# Shaping a nanobody against a helix-turn-helix regulator

The target is a helix-turn-helix transcriptional regulator from Lactobacillaceae.

Target sequence: MGISEKIKQCRKQKNLTQKDLADELHLSRKTISGWENGRGYPDIKSITQLSDIFGISVDDLLRDDNLLEHYADQDKRSLLANKIAQLHII

Starting nanobody, numbered sequentially rather than by an antibody scheme: EVQLVESGGGLVQAGGSLRLSCAASGRTSSIFRMGWFRQAPGKERTFVARILIRLGFTYYADSVKGRFTISRDNAKNTVYLQMNSLKPEDTAIYYCAAKEYGGISPDDLYWGQGTQVTVSS

Predicted structure:
Amino acid sequence: MGISEKIKQCRKQKNLTQKDLADELHLSRKTISGWENGRGYPDIKSITQLSDIFGISVDDLLRDDNLLEHYADQDKRSLLANKIAQLHII
Amino acid sequence: EVQLVESGGGLVQAGGSLRLSCAASGRTSSIFRMGWFRQAPGKERTFVARILIRLGFTYYADSVKGRFTISRDNAKNTVYLQMNSLKPEDTAIYYCAAKEYGGISPDDLYWGQGTQVTVSS
């Protein structure tokens, strides 16, 4: 299951509308809709907040998805990998 | 800055109950979630429970599910940990922690000074 479907499924499981989730993240509803329809990808800040909101690990959120390929810059990929490792502690 | 002050720790018999409080002050409107961690002597600090301040969602370590309840009073900027059915293995220093919006890692947490909980058999 890719991240778009995971966000939608987890949001619905928490009884949140797209607007509710957007308001909590300080983002637009259009941004949330885009993530759920495969039209954009969450940044690392949003990934960590989604993990907190849904109560699932970052690993589970990103499993079966090639989000790391969307960060073509090697330094950005290394930073993302380090932040993901740090998030397993919380 | 965010400051956290824990209270309510103490000595209690196994099977007993205790309620911890954590009062937040300073830039409290920026707090995304609060929670509790604990550290037994010679061990690493481990997660106990957390609550999302605005949404009210709660999450627990498996070892405390069904015994501990985290709650919040947003008017007082305070979270509580109700600890029931206490066991000797719950003995630890309990630390309140807060995460602001935009925090990415454990290093972005604010911490209280801790309160001792001792559960005697």

All structures and outcomes here are computed, not measured, and changes in binding reflect how a structure prediction model rates each mutant's interface.

## CDR1 and CDR2

What does Arg33Met do in the binder's CDR1? It leaves the prediction about level, so the starting design remains the reference, the best design so far. Arg33 forms a salt bridge with target Asp52. Methionine keeps only the packing, while binder Leu52 loses touch with the same aspartate. This salt bridge appears dispensable.

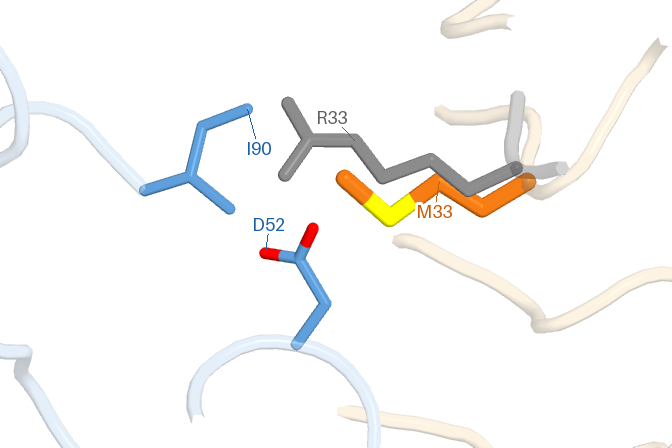
Arg33Met beside target Asp52 and Ile90, with the old side chain gray, the new one orange and target residues blue. In every panel, a dashed line is a polar contact in that particular model; the description keeps to bonds found in a majority of the models.

How does Phe57Met in CDR2 fare? It comes out far behind in the prediction. The Phe57 ring rests on target Lys14, Leu16 and Ile53, a largely hydrophobic patch. With methionine the model cannot place the binder reliably, suggesting that a flexible chain is a poor substitute for the flat ring.

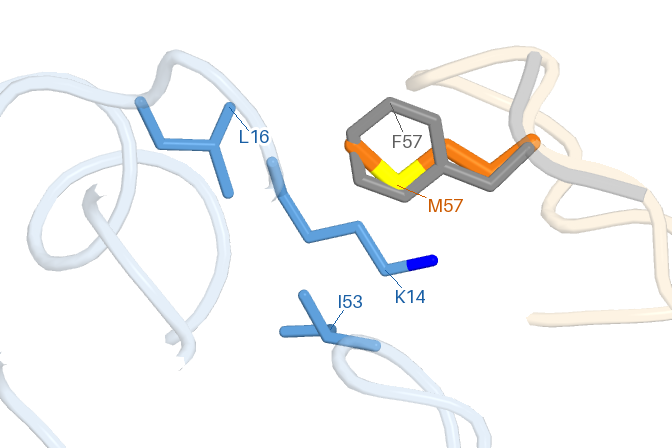
Phe57Met with target Lys14, Leu16 and Ile53.

What about Phe57Trp? This mutant is much less likely to bind, by the model. No dependable binding arrangement emerges, although the side chain is still aromatic. The larger indole may not fit where phenylalanine meets target Lys14, Leu16 and Ile53.

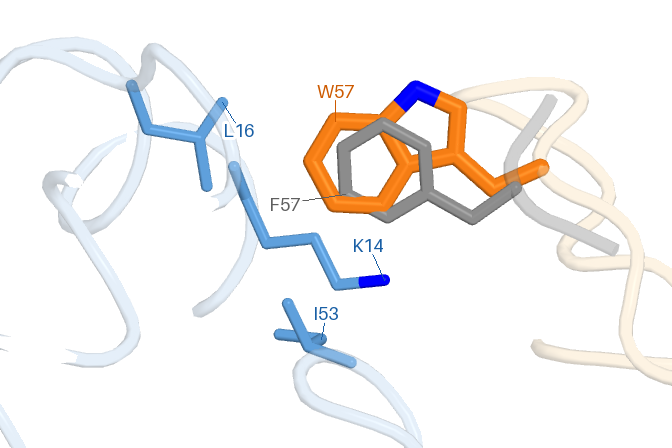
Phe57Trp with target Lys14, Leu16 and Ile53.

## CDR3 and the surface around target Asp52

What follows from Glu100Pro in CDR3? The mutant comes out ahead in the prediction and becomes the reference. Neither residue touches the target consistently, so contacts do not explain the gain. Proline restricts the backbone and may hold the loop in a useful shape.

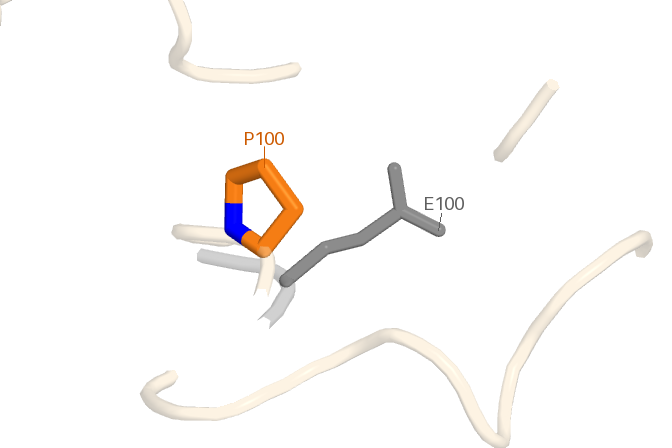
Glu100Pro, with no target residue near enough to draw.

How does adding Gly103Ala affect the design? Binding becomes more likely, by the model, and the mutation is kept. The backbone hydrogen bond to target Thr48 persists. Binder Gly102 gains a backbone hydrogen bond to target Gln49 and binder Arg54 meets target Glu24, while binder Ile104 leaves target Thr48. Replacing a flexible glycine plausibly steadies the loop.

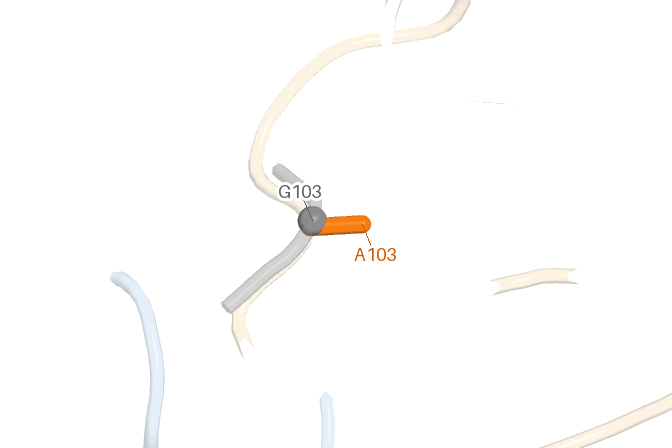
Gly103Ala, with no target residue near enough to draw.

Where does Tyr101Phe land? It roughly ties in the prediction and is not adopted. Tyrosine lies against target His26, and phenylalanine also reaches target Leu25 and Gln49. Losses in CDR2 may offset this, as binder Arg54 and Leu55 part from target Glu24 and Leu16, respectively.

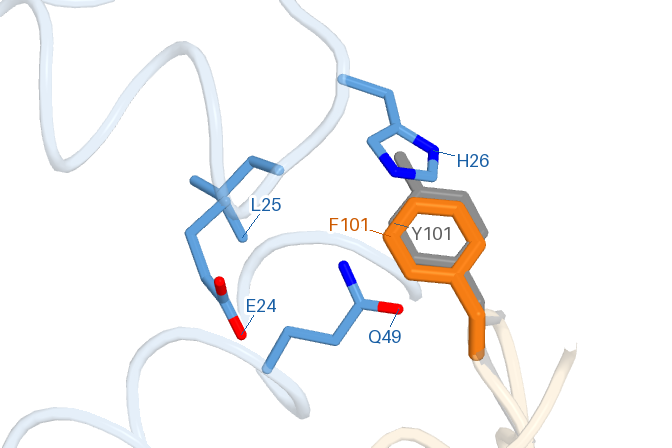
Tyr101Phe with target Glu24, Leu25, His26 and Gln49.

What happens with Leu52Tyr in CDR2? The mutant falls far behind in the prediction. Binder Leu52 sits against target Asp52 and Ile53, but with tyrosine the model finds no convincing complex. The site probably lacks room for a long, rigid ring.

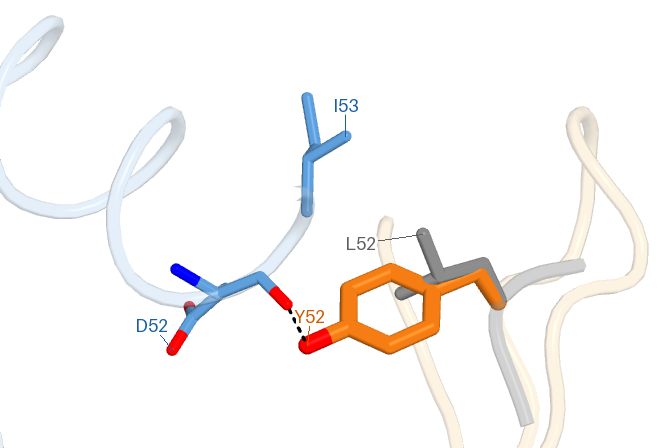
Leu52Tyr with target Asp52 and Ile53.

What is the effect of Gly102Asp in CDR3? Binding is about as likely as before, by the model, and the reference stands. Aspartate only grazes target Lys45. The backbone hydrogen bond to target Gln49 passes from binder position 102 to Tyr101. Binder Lys99 reaches target Ile90, but binder Ala103 loses its bond to target Thr48, so the changes may cancel.

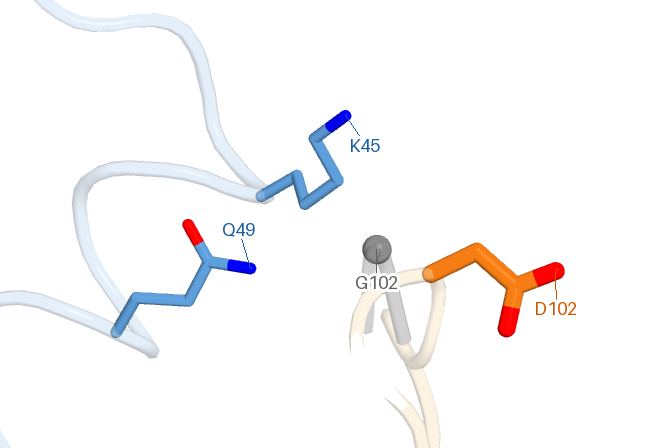
Gly102Asp with target Lys45 and Gln49.

And Ile104Asp, further along the loop? It comes out behind in the prediction. Isoleucine contacts target Ile44 and Lys45, whereas aspartate gives up Ile44 and forms a salt bridge with target Lys83. Binder Arg50 engages target Asp52, but binder Tyr59 loses its hydrogen bonds to target Lys14 and Ile53. The new charge pair seems not to repay these losses.

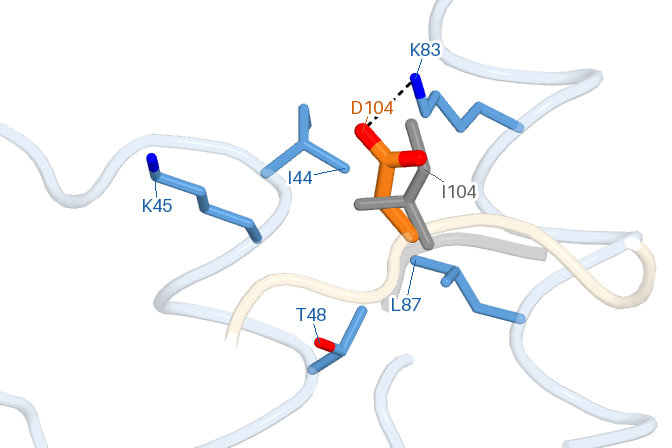
Ile104Asp with target Ile44, Lys45, Thr48 and Lys83.

How does the CDR3 mutant Lys99Trp/Tyr101Thr/Ser105Met compare? By the model, it is far less likely to bind. It removes the lysine paired with target Asp52, the ring against target His26 and a serine that brushes target Ile90. The resulting complex is too uncertain to interpret, and no single mutation can be blamed.

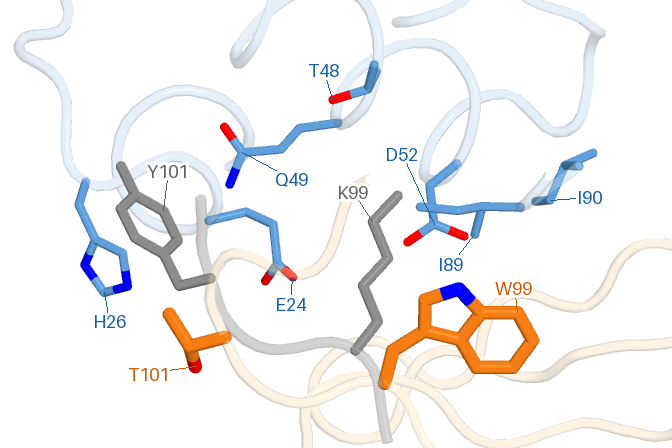
Lys99Trp and Tyr101Thr with target residues including His26, Gln49, Asp52 and Ile90.

What does Arg33Met/Tyr101Phe/Gly102Asp produce? It moves ahead in the prediction, and all three mutations join the reference. Met33 lies against target Asp52 and Ile90 without arginine's polar bonds. Phe101 covers target Leu25, His26 and Gln49, and Asp102 now forms a salt bridge with target Lys45. Among other shifts, binder Phe47 gains contact with target Ile90 as binder Pro106 loses it. Each mutation was neutral when tried alone, so the benefit appears to depend on their combination.

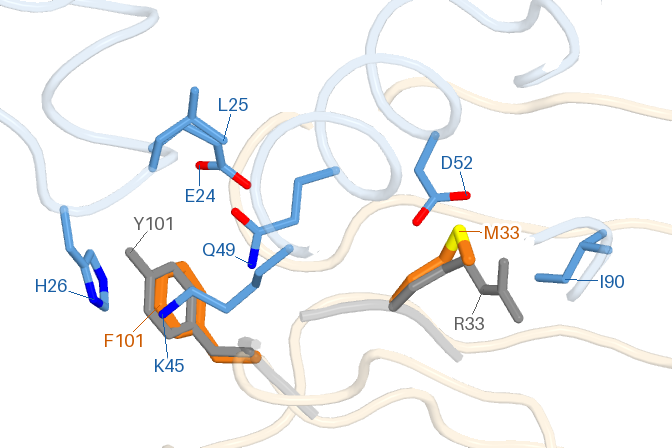
Arg33Met and Tyr101Phe with target residues including Leu25, His26, Gln49, Asp52 and Ile90.

## The patches around target Ile53, Ile90 and His26

What does Leu55Phe do in CDR2? It drops far behind in the prediction. Both side chains touch target Leu16, Glu24 and Ile53. Binder Leu52 loses target Asp52, but other contacts form, so contacts alone do not explain so large a fall. The ring may crowd its neighbors.

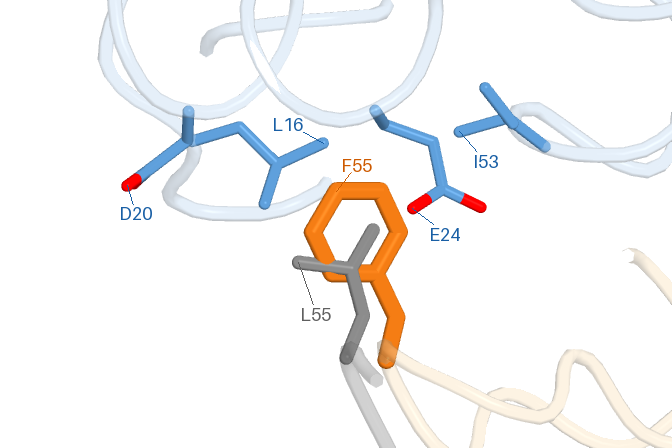
Leu55Phe with target Leu16, Asp20, Glu24 and Ile53.

How does Phe57Val turn out? The model rates it much less likely to bind. Valine misses target Leu16 and only skims target Lys14 and Ile53. Though hydrophobic, it seems too short to cover the patch.

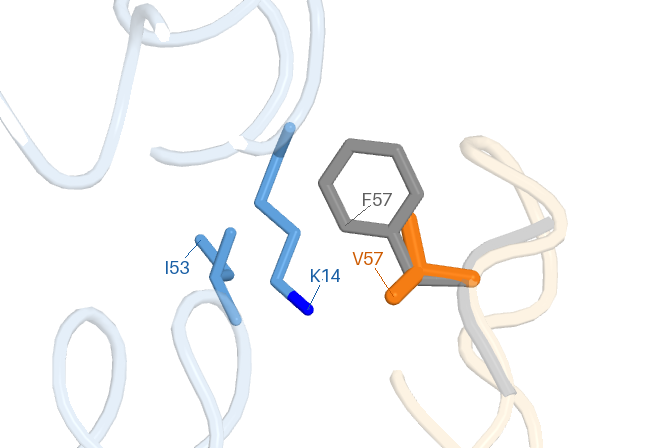
Phe57Val with target Lys14 and Ile53, the old binder superimposed on the new pose.

What comes of Leu109Arg in CDR3? It trails the reference in the prediction. Leucine has no stable target contact, while arginine lies against target Ile90 and hydrogen-bonds to its backbone. However, binder Tyr59 loses its hold on target Lys14, Ile53 and Phe54, which may outweigh the local gain.

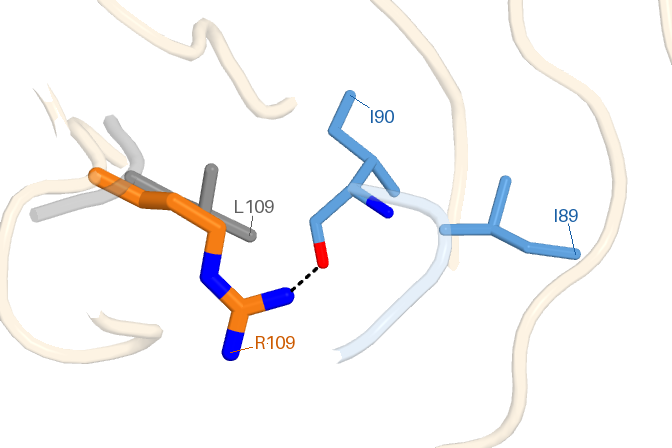
Leu109Arg with target Ile89 and Ile90.

Where does Phe57Ala leave the design? It ends up far behind in the prediction. Alanine keeps none of the ring's contacts with target Lys14, Leu16 and Ile53, and binder Tyr59 loses its hydrogen bond to that lysine. A methyl group presumably leaves the patch uncovered.

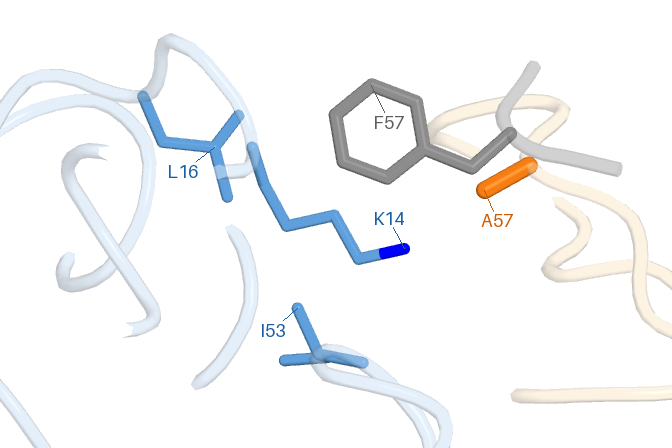
Phe57Ala with target Lys14, Leu16 and Ile53.

How does Leu109Tyr fare? It is more likely to bind, by the model, and becomes the reference. Unlike leucine, tyrosine settles against target Ile90, and binder Lys99 gains a hydrogen bond to target Thr48. Binder Tyr59 keeps its contacts, which may explain the contrast with arginine.

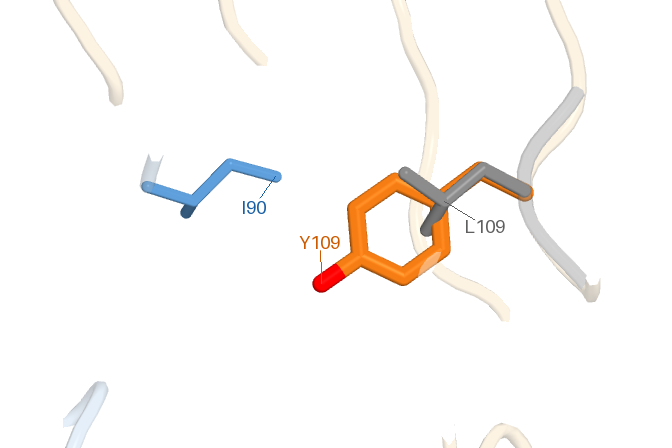
Leu109Tyr with target Ile90, the old binder superimposed on the new pose.

What does Phe101Ile change in CDR3? Binding becomes less likely, by the model. Isoleucine retains target His26 and the backbone hydrogen bond to target Gln49, but not the packing against target Leu25 and Gln49. Binder Ile104 and Pro106 also lose contacts. A broad ring seems to span this surface better than a branched chain.

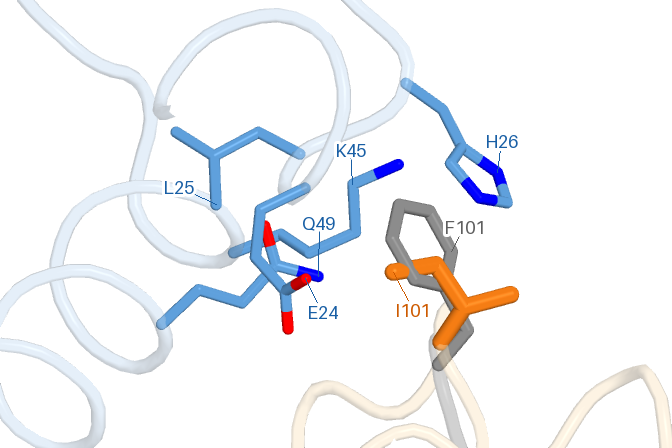
Phe101Ile with target residues including Leu25, His26 and Gln49.

What is the result of Tyr109Thr? The prediction puts it far behind. Threonine gives up target Ile90 for a glancing contact with target Ile89, and the bond from binder Lys99 to target Thr48 disappears. This small side chain probably lacks the reach.

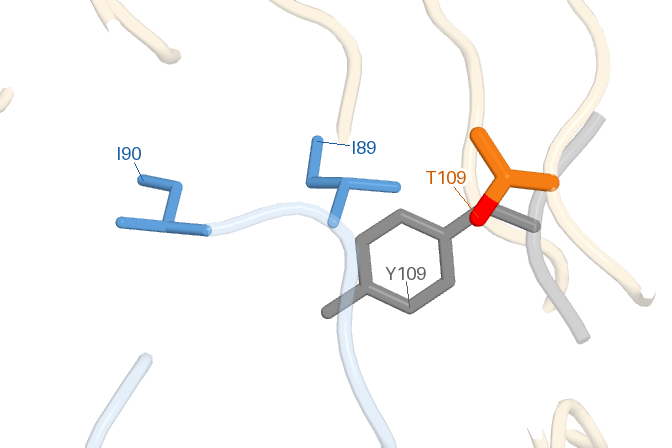
Tyr109Thr with target Ile89 and Ile90.

How does Phe57Glu compare? It is far less likely to bind, by the model. Glutamate loses target Leu16 and Ile53 and scarcely reaches target Lys14, forming no salt bridge. Despite the lysine's charge, this patch appears to favor nonpolar packing.

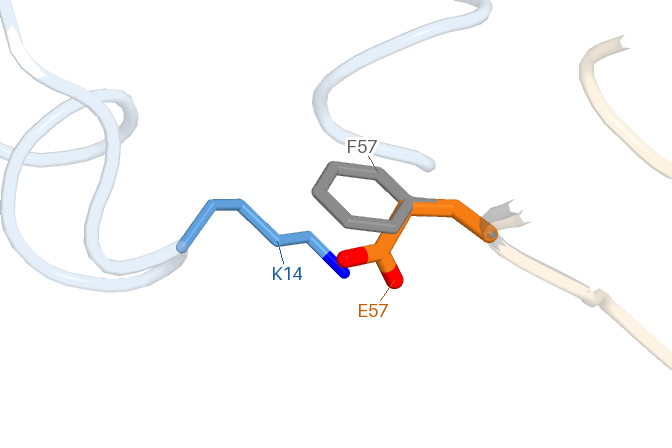
Phe57Glu with target Lys14, the old binder superimposed on the new pose.

## The whole interface

The best design carries Arg33Met/Glu100Pro/Tyr101Phe/Gly102Asp/Gly103Ala/Leu109Tyr. It comes out far ahead of the start in the prediction, with a confidently modelled interface.

Final sequence: EVQLVESGGGLVQAGGSLRLSCAASGRTSSIFMMGWFRQAPGKERTFVARILIRLGFTYYADSVKGRFTISRDNAKNTVYLQMNSLKPEDTAIYYCAAKPFDAISPDDYYWGQGTQVTVSS

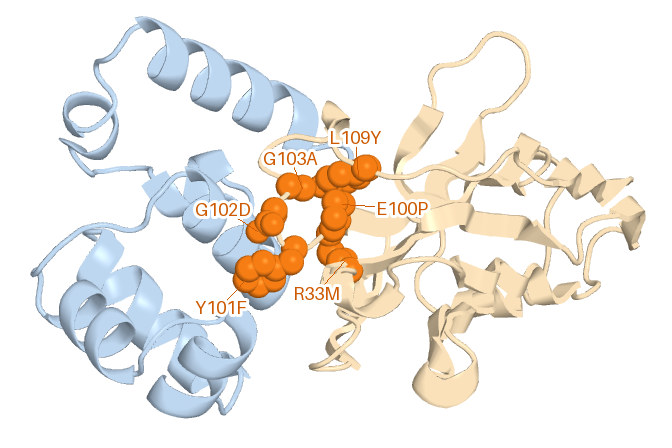
The final complex, with the target pale blue, the binder pale orange and side chains that differ from the start as orange spheres.

The predictions favor a closely fitted hydrophobic CDR2 around target Leu16 and Ile53. Binder Phe57 outperforms every replacement tried, and leucine does far better than the rings tested at positions 52 and 55. In the modelled complex, binder Tyr59 hydrogen-bonds beside this patch, binder Arg50 and Lys99 pair with target Asp52, and framework Phe37 and Phe47 cover target Ile89 and Ile90, though none of these was mutated alone.

In CDR3, the model prefers Pro100 and Ala103, probably for loop shape, and Tyr109 against target Ile90. It also favors a ring at 101 over target Leu25, His26 and Gln49, with phenylalanine helping when combined with binder Met33 and an Asp102 facing target Lys45.

The predictions argue against resizing the hydrophobic CDR2 side chains, removing the rings at 101 and 109, and placing aspartate at 104 or arginine at 109, where new polar contacts come with the loss of binder Tyr59's hydrogen bonds.